Designing a nanobody against a poly(3-hydroxyalkanoate) depolymerase

Target, the poly(3-hydroxyalkanoate) depolymerase from Cellvibrionaceae: MGLQIHVARKPDSSERPLLLFNGIGANLEILIPLMQELKGIECITFDMPGIGLSEVPRLPMRFKALAKLSAQILDHFGYGQVDALGVSWGGAMAQEFAHRHHKRCQNLILAATSAGAIMVPGKPSVFMKLTNPKRYFDKDYLKDIAQHIYGGELRKDPELMNEYTERVRPPKSSQGYLYQLYAGAYWTSIHWLHKLPQPTLILAGTDDPLVPVVNARILHSRIPNSQLIEIDCGHLLLMTKMSEVAPMITDFLTYSNPAVKLAVVH

Starting nanobody, numbered sequentially along the chain: EVQLVESGGGLVQAGGSLRLSCAASGSIFGIYIMGWYRQAPGKQRVVVASIDVYGNTSYSNSVKGRFTISRDNAKNTVYLQMNSLKPEDTAVYYCWLEDYFDNEYWGQGTQVTVSS

Computed backbone of the complex, before any changes:
């Protein structure tokens, strides 16, 4: 690809690294607290082309090309097989990666995500706010809309809101954000989810106005080796419920196919 | 296996200029902040300037307006342009960086001597 890609890697003792795919427009710094909390798990994440500190590509890339880029990044680090986690937009990336590069992906974790274009939508007003990249360039705008598009504890907790907004970094331009919208346009996994061989953990917030929890139930019904944990929270479950969710992720990855019996997060 | 290599120190007359540079090498990904500390003889090491990966800078009051920090993310290199040097700027200058996971790395230091 020849693109300059901004990467963060946390070395650790795990047999395989965890590759984390971020939400739309999100800089990798948003994932750093989760990576620190995943004790004993080697982690790698990167800014997608045109996002954060990664170079803006000359042409937009669909998920197929982004999955190939992801595999090339893993080759650069000498990683043969990984576990994959994707949140929101990154959940679609994780599904595409697991499908196209199934021999590279041992375990799959899908958080606050859907099967793409055929998902059960949230409210139209929430969708219109999501497509506006202003939330990554204007922190006052982000604070104004965040409770409406993310739901959950952000509605009533100004400290959580401040923590989130302080980690947000604008990309160099809105072009990369628009390219990410293009990557997901008309994309769906619905017709091949049943073919995914990976043990899969699905995490979803029951108060998620952006990706309603029914979408996680659809993923669970279609992915053969999957478990679903519904959490009483909004879209940003990996941040707002991190202390509860990180052990679930670690246990799942450590035991290859852990049962969903470990805990129900309230 | 991260190595920090400083260069650009030396002897200069008061009022003169020097440019320090420091390149980070090895398997390092996720450098968040880079900077310079200095240690005068018999004193504690103190911060001079820092710059994060997005270019936000911070300077100690004793150097503000005279020193300029910059970085080249592609080369993992940080620079310190030191103008209007004073004898009290005489110290060993240490390159320093911090990754996203709170690991700190230090250079061996380079001597800057400002004669009156």
């Amino acid at each position: 690809m020849g693109l300059q890609i901004h990467v963060a890697r946390k070395p650790d003792s795990s047999e395989r690294p965890l590759l984390l795919f971020n939400g739309i427009g999100a800089n990798l710094e948003i994932l750093i607290p989760l990576m620190q909390e995943l004790k004993g798990i080697e982690c790698i994440t990167f800014d997608m082309p045109g996002i954060g500190l990664s170079e803006v590509p000359r042409l937009p890339m669909r998920f197929k090309a982004l999955a190939k880029l992801s595999a090339q990044i893993l080759d650069h680090f000498g990683y043969g097989q990984v576990d994959a986690l994707g949140v929101s937009w990154g959940g679609a990336m994780a599904q595409e990666f697991a499908h196209r590069h199934h021999k590279r992906c041992q375990n799959l974790i899908l958080a606050a995500t859907s099967a793409g274009a055929i998902m059960v939508p949230g409210k139209p007003s929430v969708f219109m706010k999501l497509t506006n990249p202003k939330r990554y360039f204007d922190k006052d705008y982000l604070k104004d809309i965040a409770q409406h598009i993310y739901g959950g504890e952000l509605r009533k907790d100004p400290e959580l809101m401040n923590e989130y907004t302080e980690r947000v970094r604008p990309p160099k331009s809105s072009q990369g954000y628009l390219y990410q919208l293009y990557a997901g346009a008309y994309w769906t996994s619905i017709h091949w989810l049943h073919k995914l061989p990976q043990p899969t953990l699905i995490l979803a917030g029951t108060d998620d106005p952006l990706v309603p929890v029914v979408n996680a139930r659809i993923l669970h019904s279609r992915i053969p080796n999957s478990q679903l944990i519904e959490i009483d929270c909004g879209h940003l479950l990996l941040m707002t419920k991190m202390s509860e969710v990180a052990p679930m992720i670690t246990d799942f990855l450590t035991y290859s196919n852990p049962a969903v019996k470990l805990a129900v997060v309230h | 296996e991260v190595q920090l290599v400083e260069s650009g120190g030396g002897l200069v007359q008061a009022g003169g200029s020097l440019r320090l540079s420091c390149a980070a090498s090895g398997s390092i990904f996720g450098i968040y902040i880079m900077g310079w500390y200095r240690q005068a003889p018999g004193k504690q090491r103190v911060v001079v300037a820092s710059i994060d990966v997005y270019g936000n800078t911070s300077y100690s009051n004793s150097v503000k307006g005279r020193f300029t920090i910059s970085r080249d993310n592609a080369k993992n290199t940080v620079y310190l342009q030191m103008n209007s040097l004073k004898p009290e700027d005489t110290a060993v200058y240490y390159c320093w960086l911090e990754d996203y996971f709170d690991n700190e790395y230090w250079g061996q230091g380079t001597q800057v001597t400002v004669s009156s």

All structures and binding effects here are computer predictions, not measurements.

Is changing the nanobody's glycine 30 to serine and valine 53 to proline likely to harm binding?

Prediction: No, it is likely to help, and this mutant becomes the current lead. In CDR1, Gly30 only grazes the target's Val7 and Ala8, whereas Ser30 hydrogen bonds to the backbone of the target's Arg9. In CDR2, Pro53 rests against the target's Leu53, as valine does. The new bond may explain the gain, though neither change is tested alone.

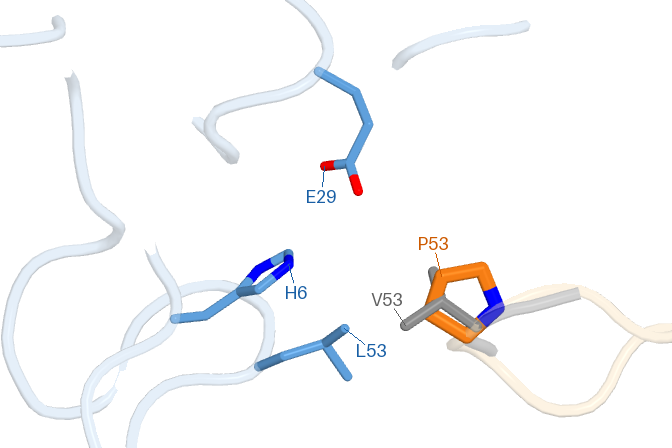
Valine 53 (old side chain, gray) to proline (new, orange), with the target's His6, Glu29 and Leu53 in blue. Each close-up shows one of several predicted models, with close polar atoms joined by dashes; the description keeps to bonds found in a majority of the models.

Does tyrosine 54 to histidine, with tyrosine 100 to alanine, improve on the current lead?

Prediction: No, it is a large step backward. In the lead, both tyrosines hydrogen bond to the target's Glu29. Tyr54 in CDR2 also lies against the target's Leu53 and Arg169, while Tyr100 in CDR3 bonds to its His6 and presses on its Leu28 and Ile32. The mutant has no reliable placement, perhaps because the smaller side chains cannot supply these contacts.

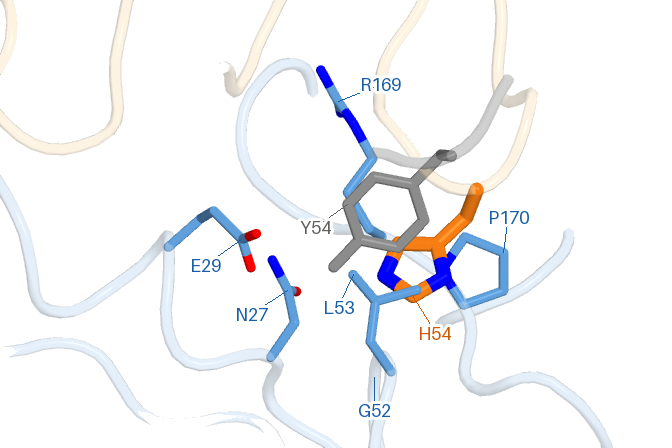
Tyrosine 54 to histidine, near the target's Glu29, Leu53 and Arg169.

How do serine 30 to threonine and tyrosine 100 to arginine affect the favourability of binding?

Prediction: It falls steeply, and the complex becomes too uncertain to read. Threonine keeps the hydroxyl of Ser30, so suspicion falls more on arginine. It could in principle pair with the target's Glu29, but may replace an aromatic ring poorly beside the target's Leu28 and Ile32.

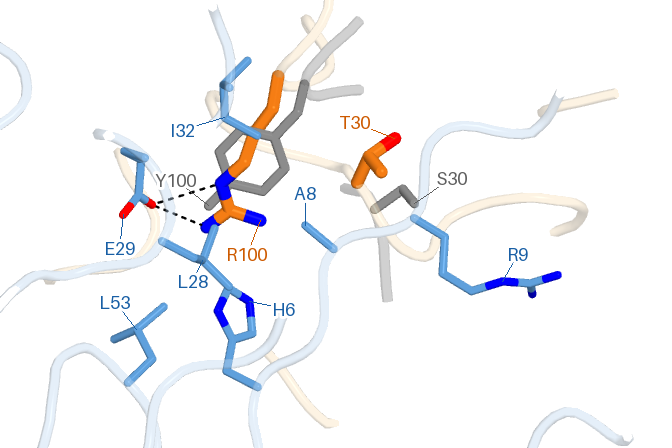
Tyrosine 100 to arginine and serine 30 to threonine, with the target's Arg9, Glu29 and Ile32.

Could you tell me whether phenylalanine 29 to methionine, with tyrosine 54 to arginine, loses or gains affinity?

Prediction: It loses a great deal, and no dependable binding position emerges. The lead's Phe29, in CDR1, touches the target's Val7 and Phe77, and methionine is similarly hydrophobic. Arg54 is the more drastic change, removing a ring and potentially setting a positive charge beside the target's Arg169.

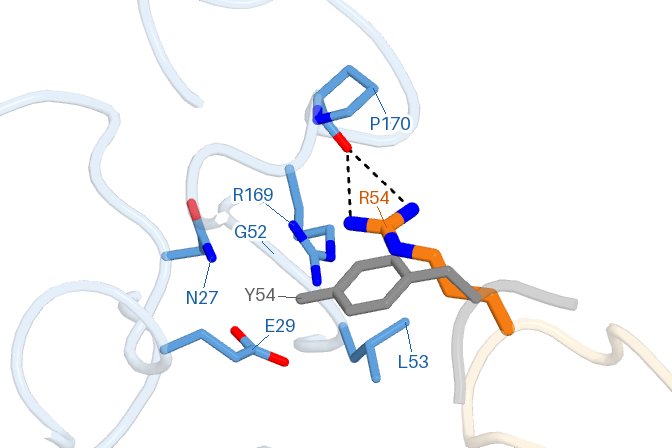
Tyrosine 54 to arginine, near the target's Glu29, Leu53 and Arg169.

Does changing tyrosines 32, 54 and 100 to phenylalanine make the nanobody bind more strongly?

Prediction: No, it appears to bind far more weakly, with no trustworthy fit. Only three hydroxyls are removed. Since the lead's Tyr32, in CDR1, merely brushes the target's Arg169, the likelier cost is the hydrogen bonding from Tyr54 and Tyr100. Rings alone seem insufficient around the target's acidic Glu29.

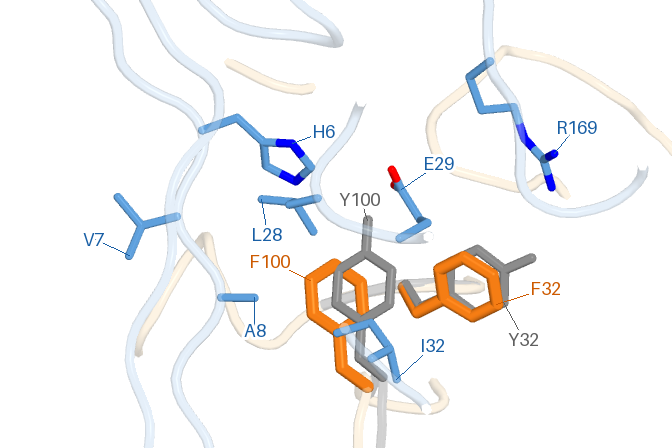
Tyrosines 100 and 32 to phenylalanine, overlaid on the lead's pose near the target's His6, Glu29 and Arg169.

Should proline 53 to glycine and tyrosine 54 to phenylalanine go into affinity maturation?

Prediction: No, they seem to undermine binding severely. The mutant cannot be placed with confidence, even with Tyr100 intact. Phenylalanine lacks the hydroxyl to bond with the target's Glu29, while glycine has no side chain to offer the target's Leu53 and may loosen the loop. Either could be responsible.

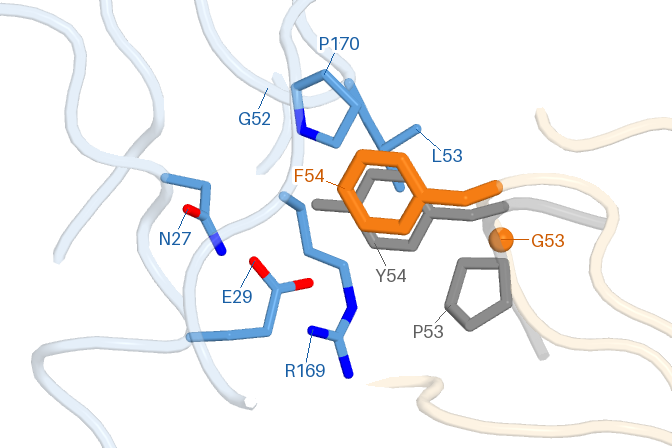
Tyrosine 54 to phenylalanine and proline 53 to glycine, beside the target's Glu29 and Leu53.

Are phenylalanine 29 to lysine, serine 30 to aspartate and proline 53 to leucine likely to harm binding?

Prediction: Yes, badly, and the mutant's position is unresolved. Lysine could be repelled by the target's Arg9, aspartate lacks the hydroxyl that may link Ser30 to that residue's backbone, and leucine may crowd the target's Leu53. These effects cannot be separated.

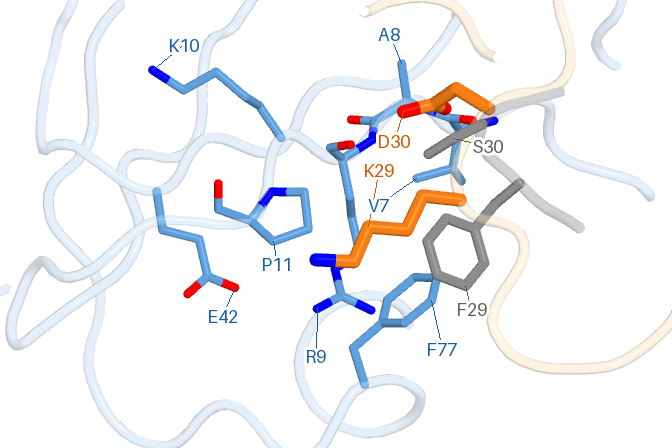
Phenylalanine 29 to lysine and serine 30 to aspartate, overlaid on the lead's pose near the target's Val7, Arg9 and Phe77.

Is phenylalanine 29 to aspartate, with proline 53 to serine, an improvement on the current lead?

Prediction: No, it is a step backward. Asp29 trades phenylalanine's contacts with the target's Val7 and Phe77 for a salt bridge to its Arg9. Ser53, small and polar, hardly reaches the target's Leu53. The lost hydrophobic contacts apparently outweigh the new charge pair.

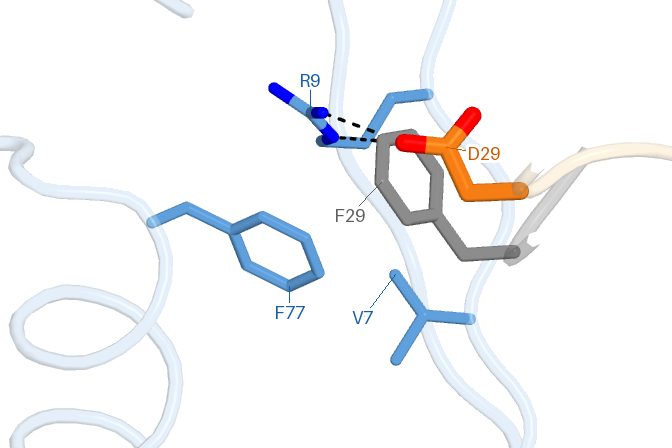
Phenylalanine 29 to aspartate, with the target's Val7, Arg9 and Phe77.

What happens to the favourability of binding with phenylalanine 29 to aspartate and asparagine 56 to aspartate?

Prediction: It goes up, and both changes enter the current lead. Asp29 again pairs with the target's Arg9, this time also touching its Phe77. In CDR2, Asn56 has no lasting contact, but Asp56 forms a salt bridge with the target's Arg169, as now does the nanobody's unchanged Asp52. Acids seem to suit both arginines, which hints that Ser53 hurt the previous mutant.

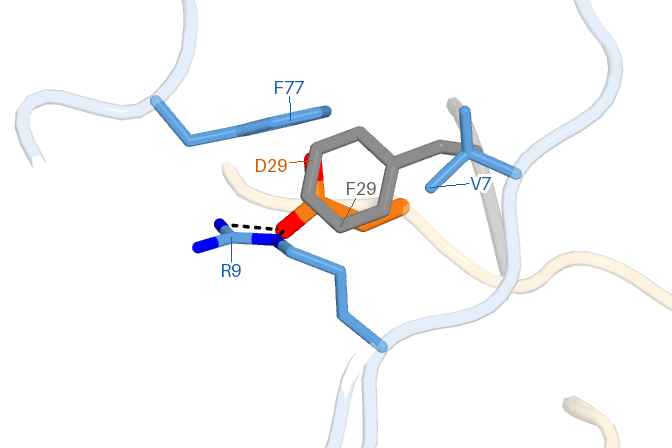
Phenylalanine 29 to aspartate, beside the target's Val7, Arg9 and Phe77.

Is affinity lost or gained with tyrosine 54 to glutamine, aspartate 56 to glutamine and tyrosine 100 to asparagine?

Prediction: Much is lost, and no credible arrangement is found. Amides can hydrogen bond, but probably cannot match the tyrosines' reach and broad surfaces around the target's Glu29. Neutral Gln56 also cannot form a salt bridge with the target's Arg169.

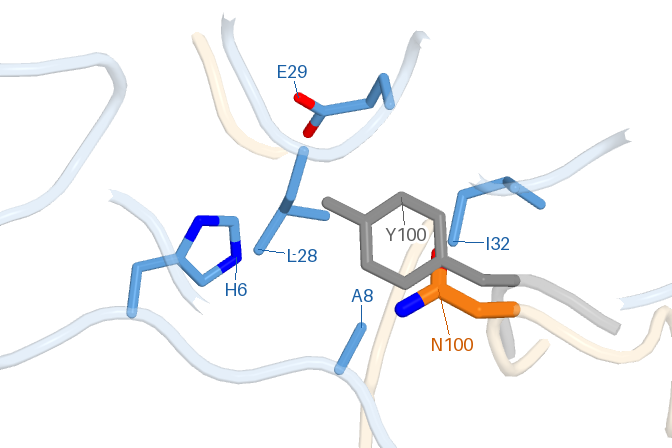
Tyrosine 100 to asparagine, overlaid on the lead's pose near the target's His6, Glu29 and Ile32.

Do isoleucine 28 to threonine, serine 58 to asparagine and glutamate 98 to lysine strengthen binding?

Prediction: Yes, this mutant appears to bind more strongly, and it becomes the current lead. These positions lie in CDR1, CDR2 and CDR3 respectively. None touches the target consistently before or after, so the contacts do not explain the gain.

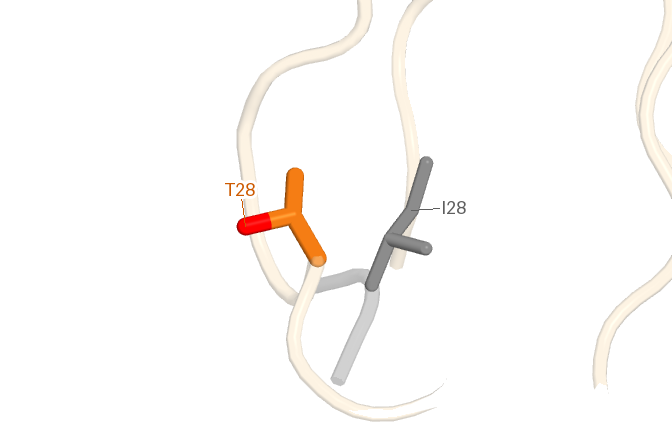
Isoleucine 28 to threonine, with no target residue close enough to draw.

Do proline 53 to serine and aspartate 56 to asparagine belong in affinity maturation?

Prediction: No, they seem to weaken binding. Serine again makes only glancing contact with the target's Leu53. With Asn56, the salt bridges from nanobody positions 52 and 56 to the target's Arg169 both disappear, suggesting that Asp56 helps hold Asp52 and the arginine together.

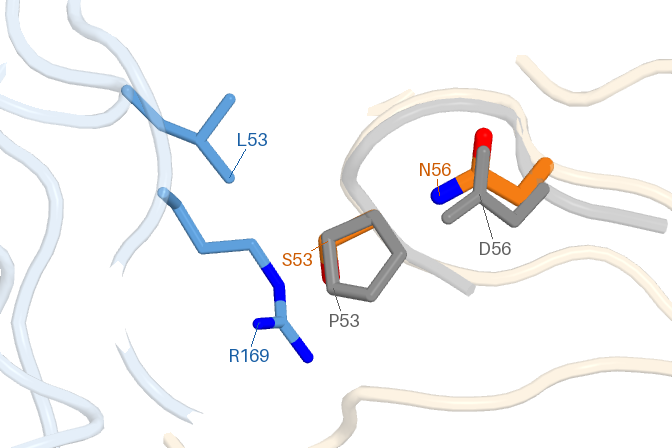
Proline 53 to serine and aspartate 56 to asparagine, with the target's Leu53 and Arg169.

Are aspartate 29 to glycine, tyrosine 54 to aspartate and tyrosine 100 to methionine likely to be harmful?

Prediction: Yes, very harmful. The nanobody adopts a different pose, and Gly29 offers no replacement for the salt bridge to the target's Arg9. Asp54 leaves the target's Glu29, possibly repelled, and pairs with its Lys10, but sits near its like-charged Asp12. Met100 contacts the target's Ala8, Arg9 and Ile32 and makes a backbone hydrogen bond with Arg9. These contacts apparently cannot make up for those lost.

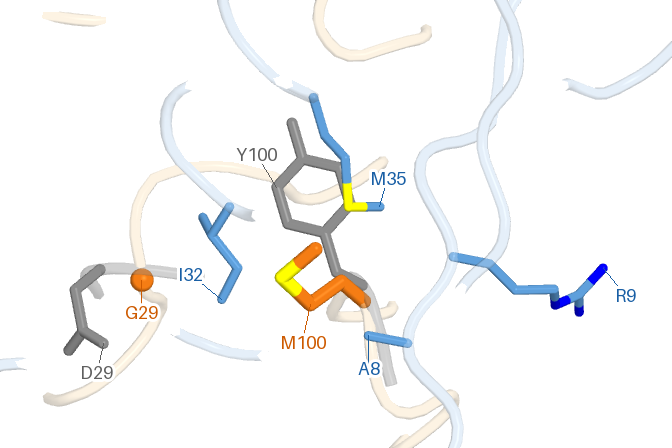
Tyrosine 100 to methionine and aspartate 29 to glycine, with the lead overlaid on the new pose near the target's Ala8, Arg9 and Ile32.

Does proline 53 to threonine, with asparagine 103 to glutamine, improve on the current lead?

Prediction: No, it sets binding back. Thr53 only skims the target's Glu29 and Leu53, and position 103 in CDR3 makes no persistent contact either way. Tyr100 gains a backbone hydrogen bond to the target's Gln36, but losing proline's snug fit probably matters more.

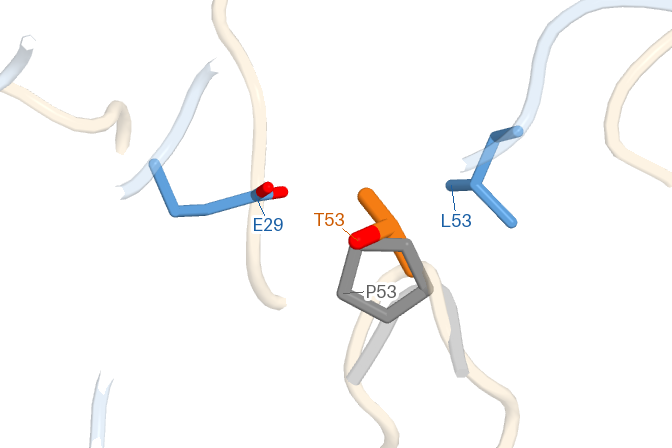
Proline 53 to threonine, beside the target's Glu29 and Leu53.

The best design overall carries Thr28, Asp29, Ser30, Pro53, Asp56, Asn58 and Lys98. It is predicted to bind far better than the starting nanobody, with moderate confidence in the modelled interface.

Final nanobody: EVQLVESGGGLVQAGGSLRLSCAASGSTDSIYIMGWYRQAPGKQRVVVASIDPYGDTNYSNSVKGRFTISRDNAKNTVYLQMNSLKPEDTAVYYCWLKDYFDNEYWGQGTQVTVSS

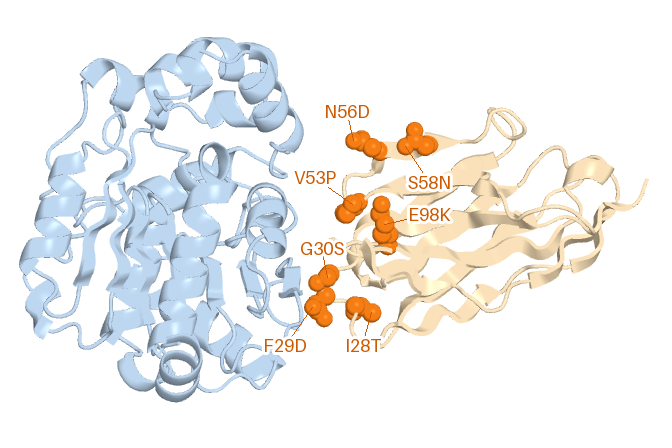
The final complex, with the target pale blue, the nanobody pale orange and the changed side chains as orange spheres.

The predictions favor tyrosines at nanobody positions 54 and 100, each offering a hydroxyl to the target's Glu29 and a ring to nearby hydrophobic residues. They favor acids facing the target's arginines, with Asp29 at Arg9 and both Asp52 and Asp56 at Arg169. Ser30 suits the backbone of the target's Arg9, and compact, nonpolar Pro53 suits its Leu53. The nanobody's Phe101, never varied, covers the target's Arg9, Lys10, Ile32, Met35 and Gln36.

The predictions argue against replacing Tyr54 or Tyr100, even with phenylalanine, and against polar side chains at position 53, neutralizing Asp56, or placing positive charges beside the target's arginines. Because every mutant combines changes, these preferences for individual positions remain inferences.